The target is a STAS domain-containing protein from Halomonadaceae.

Target sequence: MTTLLSMPQVSLIAQPCALAVQGDLNVNAAAELAAAGVKWLESSRLADVVLDFSGVTKASSAAISVLFEWLRACHSLGIVVTSIALSTPLERLTSLAELDALIGSPNAEA

Starting minibinder: SDAEPRRAQERIANFVKKVYGVSEENAREALERAFEKLKREGELALWRESKRGRLQLITMFIGELLDAIREIEAAQ

Predicted starting complex, target first:
């Protein structure tokens, strides 16, 4: 695993087929994390990826915007997102926006 | 029918409108562009194929929606 970006309150970590965020993804970090993740996705040549936000410690629309920017990049690059893992605060935020079933963690293929 | 994927995509567009500060008019135009493109390309069938197909359709919609927003705003 590789640390792509390390800021005082949040880190971006690459794993073989996963892009993970750990810490407080606030508005101050969002643009830089989004860009770093997109850059990694562009160079990865992956067919599939997991987007792992389970380590995000606070509910934040900035965190969801980073997720959405990475989903756009994956679509543009032809990378299949196989799962999205959300932390409890982010799951609660998506439920309030009525997005819970859409971007939750569909871990098993049906 | 396309009603379920349409309603899901409307919820995403509403979220994007609020978070990205997009006007109601521009968000609606972007939604229509993104939805009609995916419908024309036959992608809406993914909704019924599996949970992964649904996730793939949502991923594609978010990508197309954000691209449409950028295109619309660049033209203003």
């Amino acid at each position: 695993m590789t640390t792509l970006l390390s800021m005082p309150q949040v880190s971006l970590i690459a794993q073989p087929c996963a892009l993970a965020v750990q810490g407080d993804l606030n508005v101050n970090a969002a643009a830089e994390l989004a860009a770093a993740g997109v850059k990694w996705l562009e160079s990865s040549r992956l067919a599939d990826v997991v987007l792992d936000f389970s380590g995000v410690t606070k509910a934040s629309s900035a965190a969801i915007s980073v997720l959405f920017e990475w989903l756009r990049a994956c679509h543009s690059l032809g990378i299949v997102v196989t799962s999205i893992a959300l932390s409890t605060p982010l799951e609660r935020l998506t439920s309030l926006a009525e997005l819970d079933a859409l971007i939750g963690s569909p871990n098993a293929e049906a | 029918s396309d009603a379920e994927p349409r309603r899901a995509q409307e919820r995403i567009a509403n979220f994007v409108k609020k978070v990205y500060g997009v006007s109601e008019e521009n968000a609606r135009e972007a939604l229509e562009r993104a939805f009609e493109k995916l419908k024309r390309e036959g992608e809406l069938a993914l909704w019924r194929e599996s949970k992964r197909g649904r996730l793939q359709l949502i991923t594609m919609f978010i990508g197309e929606l954000l691209d449409a927003i950028r295109e619309i705003e660049a033209a203003q």

Every structure and binding outcome here is a prediction from a computed model, with nothing measured.

## Round 1: T59F

Binder T59, in helix 4, rests against the target's L71. Calculations indicate that T59F disfavors complex formation. The ring keeps L71 and reaches target V81 and I84, while binder L66 picks up target E69. Despite the extra contacts, phenylalanine may be too bulky here. The starting design remains the current lead.

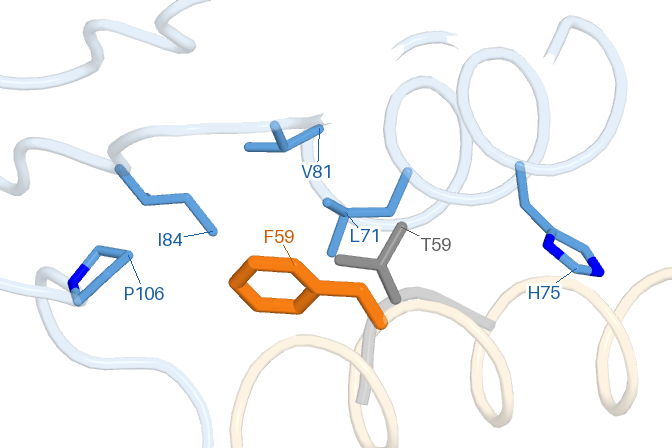
T59F near target L71, V81 and I84, with the old side chain gray, the new one orange and target residues blue. Here and below, any dashes link polar atoms that lie close in one sampled model; some don't hold up in repeat predictions, and the text doesn't count them.

## Round 2: I58Y

Binder I58, also in helix 4, packs against target L102. As a result of I58Y, predicted affinity decreases. Tyrosine touches both A101 and L102 on the target, but a compact aliphatic group probably fits that leucine better than a polar-tipped ring. I58 stays.

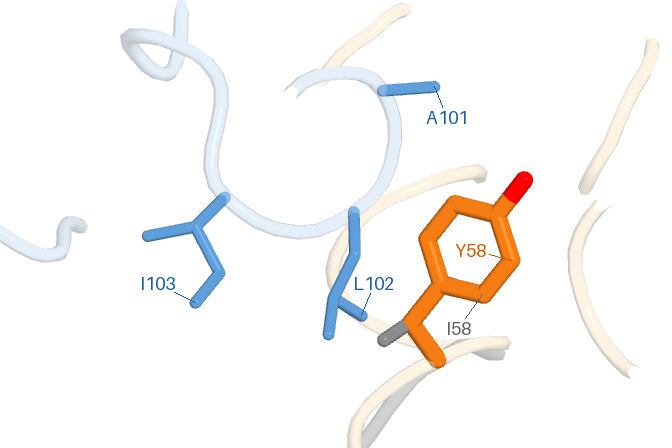
I58Y beside target A101, L102 and I103.

## Round 3: D67E

In helix 4, binder D67 forms a salt bridge with target R72. For binding, D67E is predicted to be detrimental. Glutamate has the same charge yet holds no lasting target contact, so its extra methylene likely misplaces the carboxylate. D67 stays.

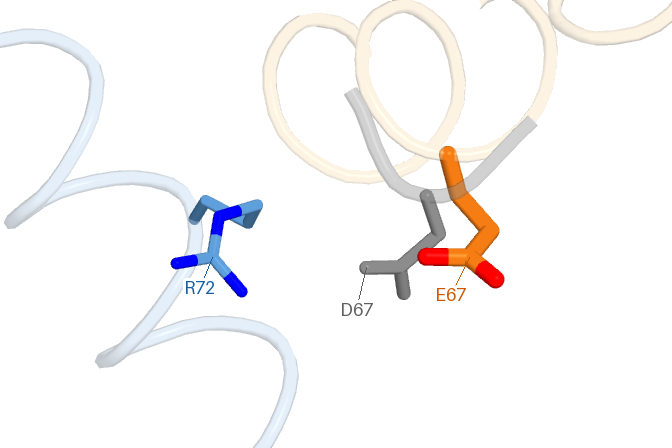
D67E with target R72.

## Round 4: L55V

Binder L55 reaches from helix 4 to the target's V81 and I84. There is reason to expect that L55V makes binding much weaker. The model cannot place this variant reliably, so its contacts are unknown. Valine may be too short to cover that hydrophobic patch, and it is dropped.

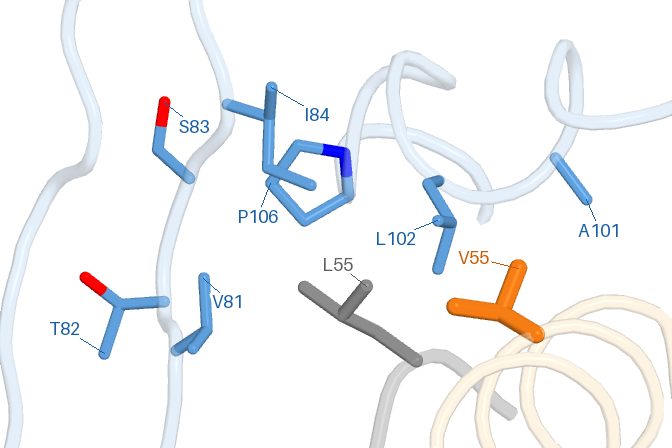
L55V with nearby target residues, including V81, I84 and L102.

## Round 5: L66H

Binder L66, in helix 4, lies against target F68 and R72. With L66H, modelled binding suffers badly, and no trustworthy docked arrangement emerges. A polar imidazole is plausibly a poor substitute for leucine beside a phenyl ring and an arginine's hydrocarbon stem. L66 stays.

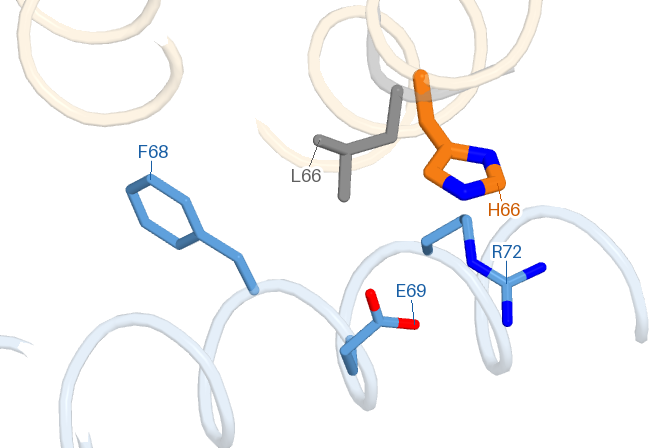
L66H beside target F68, E69 and R72.

## Round 6: L66I

L66I puts an isomer in place of the binder leucine that touches target F68 and R72. Calculations indicate that it disfavors the complex. Both contacts survive, and binder R54 gains target L102. Shape is the likely issue, since isoleucine branches closer to the backbone and suits a helix less well. Leucine is kept.

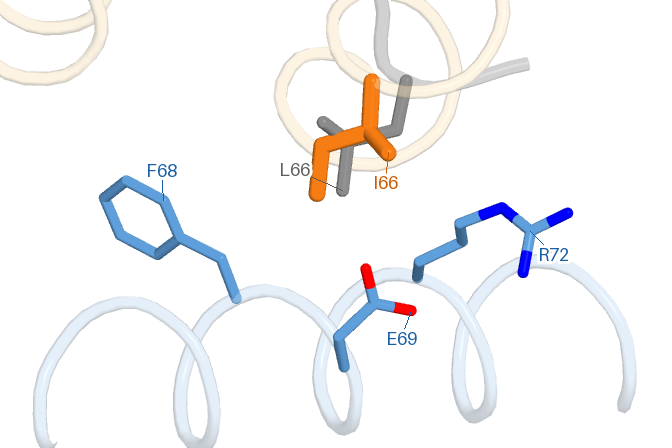
L66I with target F68, E69 and R72.

## Round 7: G63W

Binder G63, in helix 4, only grazes target R72 and H75. As a result of G63W, predicted affinity falls sharply. No dependable model of the complex results. The helices probably approach too closely here to admit an indole, so G63 stays.

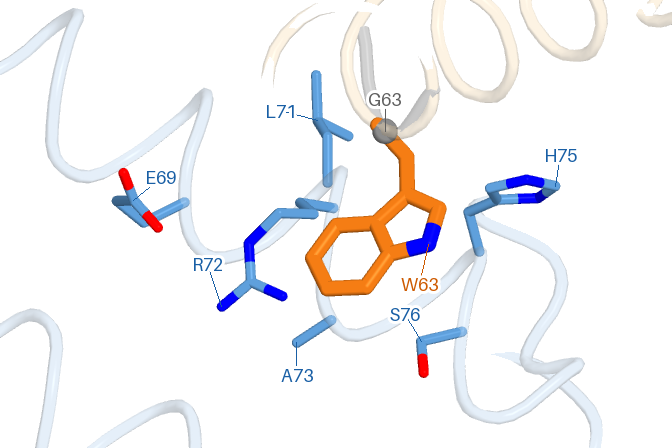
G63W overlaid on the earlier design's pose, near target L71, R72 and H75.

## Round 8: M60T

Binder M60, in helix 4, leans on target H75. For binding, M60T is expected to be detrimental. Threonine still touches H75, but a short, branched side chain presumably covers the ring less well than flexible methionine. The change is dropped.

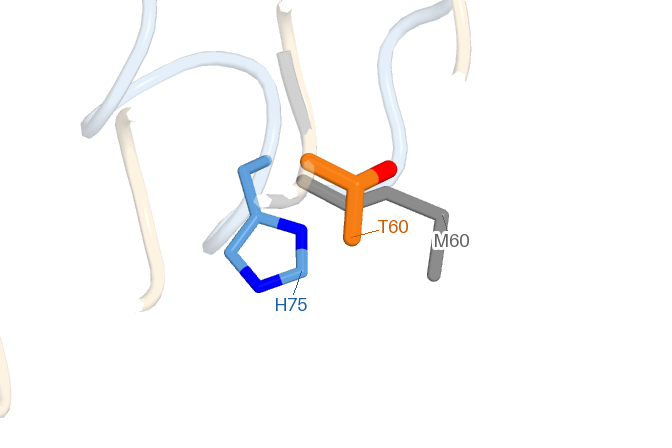
M60T beside target H75.

## Round 9: Q9A

Binder Q9, in helix 1, has no persistent contact with the target. There is reason to expect that Q9A makes binding stronger. Alanine makes no steady contact either, so the interface does not explain the gain, though its high helix propensity might help. This variant becomes the current lead.

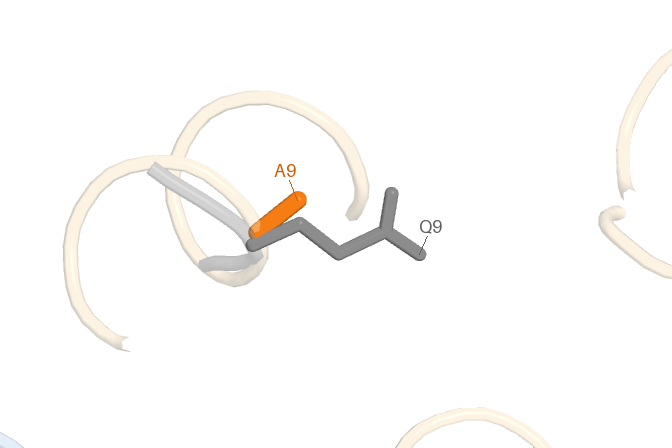
Q9A, with no target residue near enough to draw.

## Round 10: E43R

Binder E43, in helix 3, does not steadily engage the target. With E43R, modelled binding improves. Arginine also lacks a regular target partner, so any reason is speculative, such as a better overall charge balance. E43R joins Q9A in the current lead.

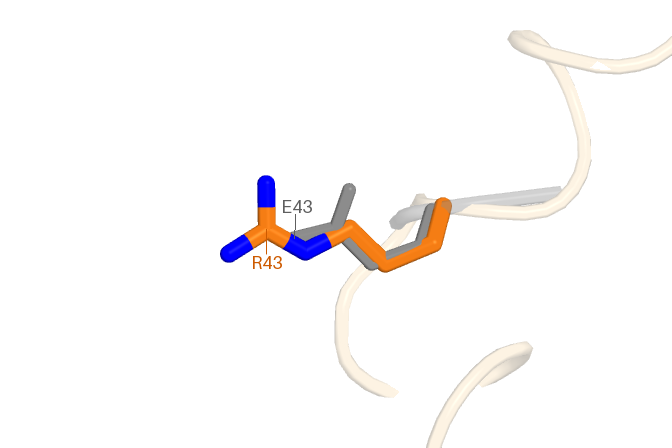
E43R, with no target residue within drawing range.

## Round 11: I58R

I58R replaces the binder isoleucine that sits against target L102. Calculations indicate that it strongly disfavors complex formation. Arginine keeps L102 and hydrogen-bonds to the target backbone at A101 and L102. Elsewhere, binder Y20 bonds to the backbone of target S65, and binder L55 loses target V81. As with tyrosine, a larger, more polar group seems to spoil the hydrophobic fit. I58 stays.

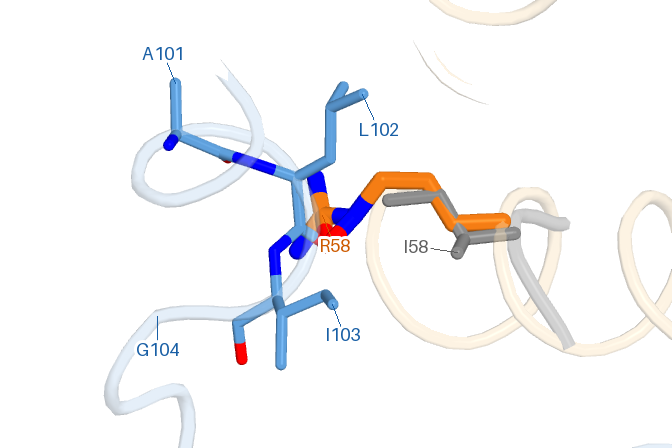
I58R near target A101, L102, I103 and G104.

## Round 12: K51L

Binder K51, in helix 4, makes a salt bridge with E109 near the target's C-terminus. As a result of K51L, expected affinity drops steeply. Leucine only brushes E109. Again binder L55 loses target V81 and binder Y20 bonds to the target's S65 backbone. Losing the charge pair likely loosens this end of the helix, and K51 is retained.

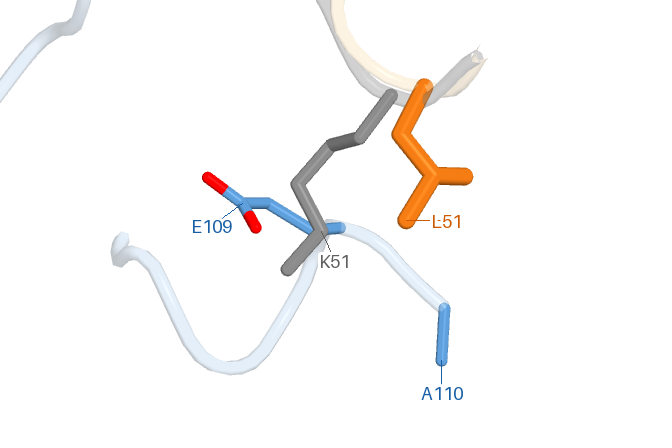
K51L beside target E109 and A110.

## Round 13: L66R

L66R puts a charge where the binder's leucine meets target F68 and R72. For binding, it is predicted to be highly detrimental. Arginine pairs with target E69, but leaves F68 and presses against the like-charged R72. Binder Y20 and K51 gain the target's S65 backbone and G104, respectively, while binder V19 loses target S61. The new salt bridge apparently cannot repay the repulsion and lost packing, so L66 stays.

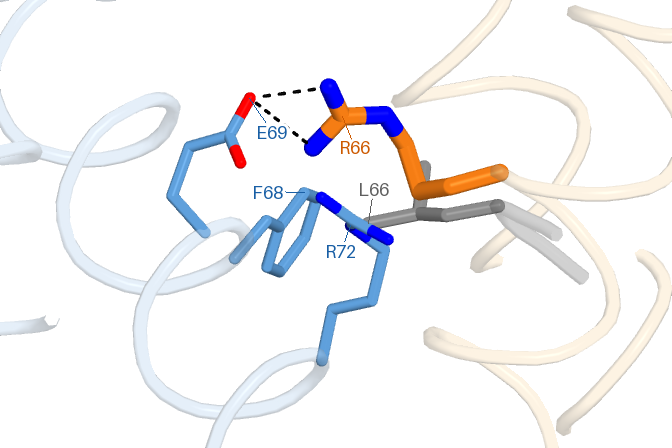
L66R among target F68, E69 and R72.

## Round 14: R11Y

Binder R11, in helix 1, lies along target E98 and forms a salt bridge with it. There is reason to expect that R11Y makes binding far weaker. Tyrosine trades E98 for target L96 and L99, while binder A8 loses target L102 and binder F15 loses target A97. The rigid ring may be pushing helix 1 out of position. The change is dropped.

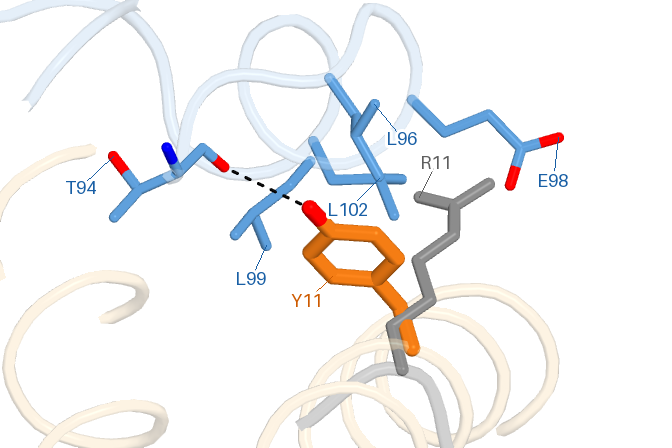
R11Y near target L96, E98 and L99.

## Round 15: F15M

Binder F15, in helix 1, nestles among target I64, F68, A97 and L99. With F15M, predicted binding improves. Methionine keeps all those partners, binder V19 adds target I64 and S65, and binder Y20 bonds to the target's S65 backbone. That bond also appeared in poorer variants, so the likelier explanation is that a slimmer, flexible side chain lets the helix settle closer. The current lead now carries Q9A, E43R and F15M.

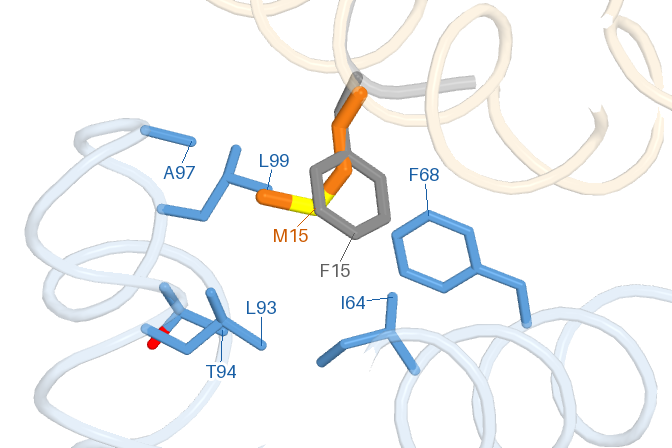
F15M among target I64, F68, A97 and L99.

## Round 16: R52Y

Binder R52, in helix 4, touches target T82. Calculations indicate that R52Y is roughly neutral toward complex formation. Tyrosine keeps T82, binder Y20 gains target F68, and binder Q56 bonds to the backbone of target V81. The site seems not to need a charge, but with no clear gain, R52 stays.

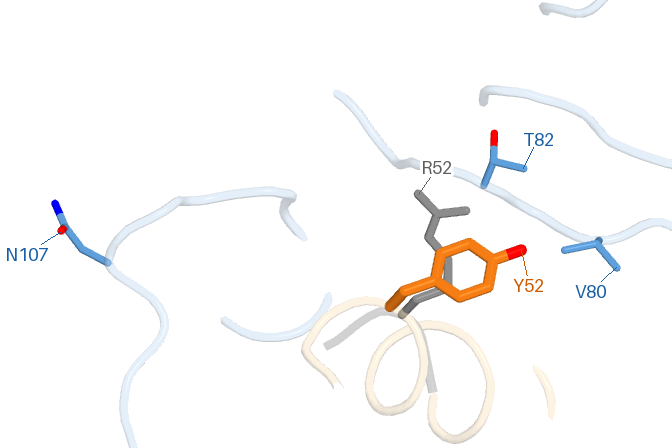
R52Y near target V80, T82 and N107.

## Round 17: R11L

R11L removes the charge from the binder residue that packs and pairs with target E98. Predicted affinity holds about steady as a result. Leucine still touches E98 and binder R7 takes over the salt bridge, although binder M15 loses target A97. That substitution by a neighbor may explain why leucine is tolerated where tyrosine was not. The current lead keeps R11.

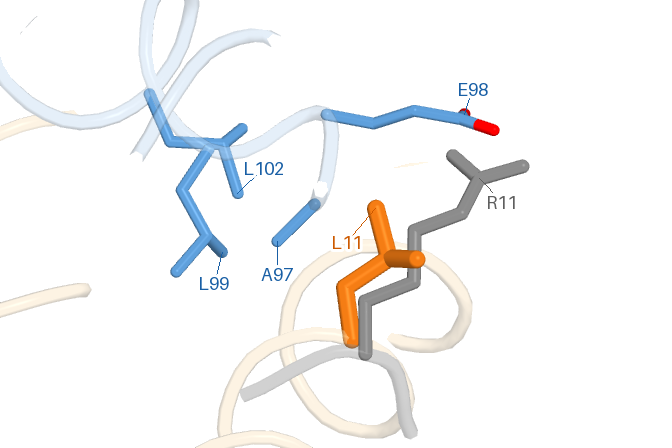
R11L beside target A97, E98 and L99.

## Round 18: L66M

L66M swaps the binder leucine on target F68 and R72 for an unbranched side chain. For binding, it is expected to be detrimental. Methionine keeps both partners and adds target E69, but binder M15 loses target A97 and binder V19 loses target S61. Taken with the other replacements, this suggests that leucine's particular shape matters, and it stays.

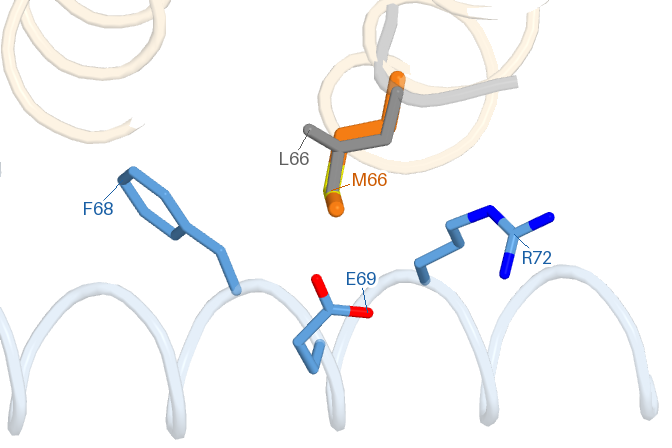
L66M with target F68, E69 and R72.

## Round 19: R11K

R11K changes the binder arginine paired with target E98 to another cation. There is reason to expect binding that is neither much stronger nor much weaker. Lysine preserves the packing and the salt bridge, which probably accounts for the tie, though binder M15 loses target A97. The current lead is unchanged.

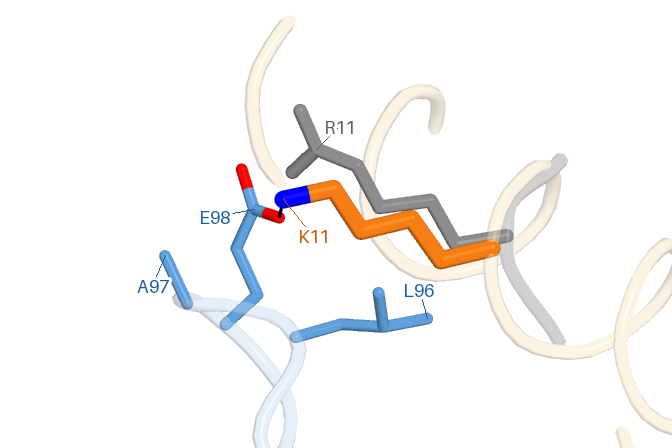
R11K near target L96, A97 and E98.

## The final design and what the target wants

The best design combines Q9A, F15M and E43R, and is predicted to bind far better than the start, with a confidently modelled interface.

Final sequence: SDAEPRRAAERIANMVKKVYGVSEENAREALERAFEKLKREGRLALWRESKRGRLQLITMFIGELLDAIREIEAAQ

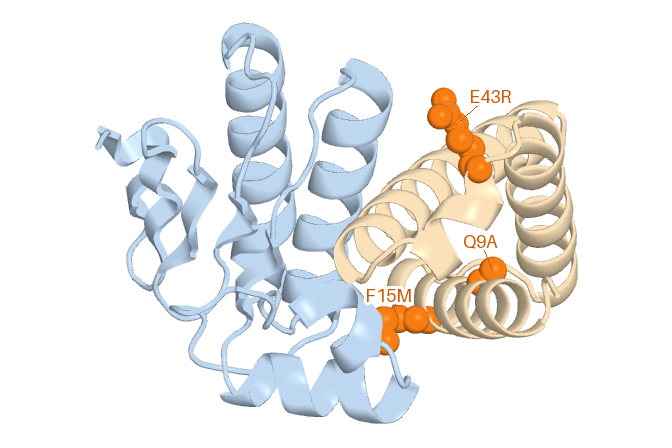
The final complex, with the target pale blue, the binder pale orange and the changed side chains as orange spheres.

The predictions favor closely fitted hydrophobic side chains on binder helices 1 and 4. In helix 1, methionine at 15 suits the target's I64, F68, A97 and L99 better than phenylalanine, with binder V16, V19 and Y20 extending the contact over target S61 to E69. In helix 4, the favored binder residues are L55 against target V81 and I84, I58 against L102, a modestly sized T59 against L71, M60 against H75, and L66 against F68 and R72. Binder I62, never varied, also covers target F68 and L71, and position 63 probably needs to stay tiny.

Around that core, the models favor lysine at binder 51 for target E109 and aspartate at binder 67 for target R72. Binder 11 accepts arginine, lysine or leucine, with target E98 finding a cationic partner in each case, and binder 52 accepts arginine or tyrosine. Alanine at 9 and arginine at 43 are predicted to help without steady target contact.

The predictions argue against aromatic rings at binder 11, 58, 59 and 63, arginine at 58 or 66, and shortening L55 or M60. Even conservative swaps at 66 and 67 fare worse, and added contacts alone are a poor guide to predicted binding.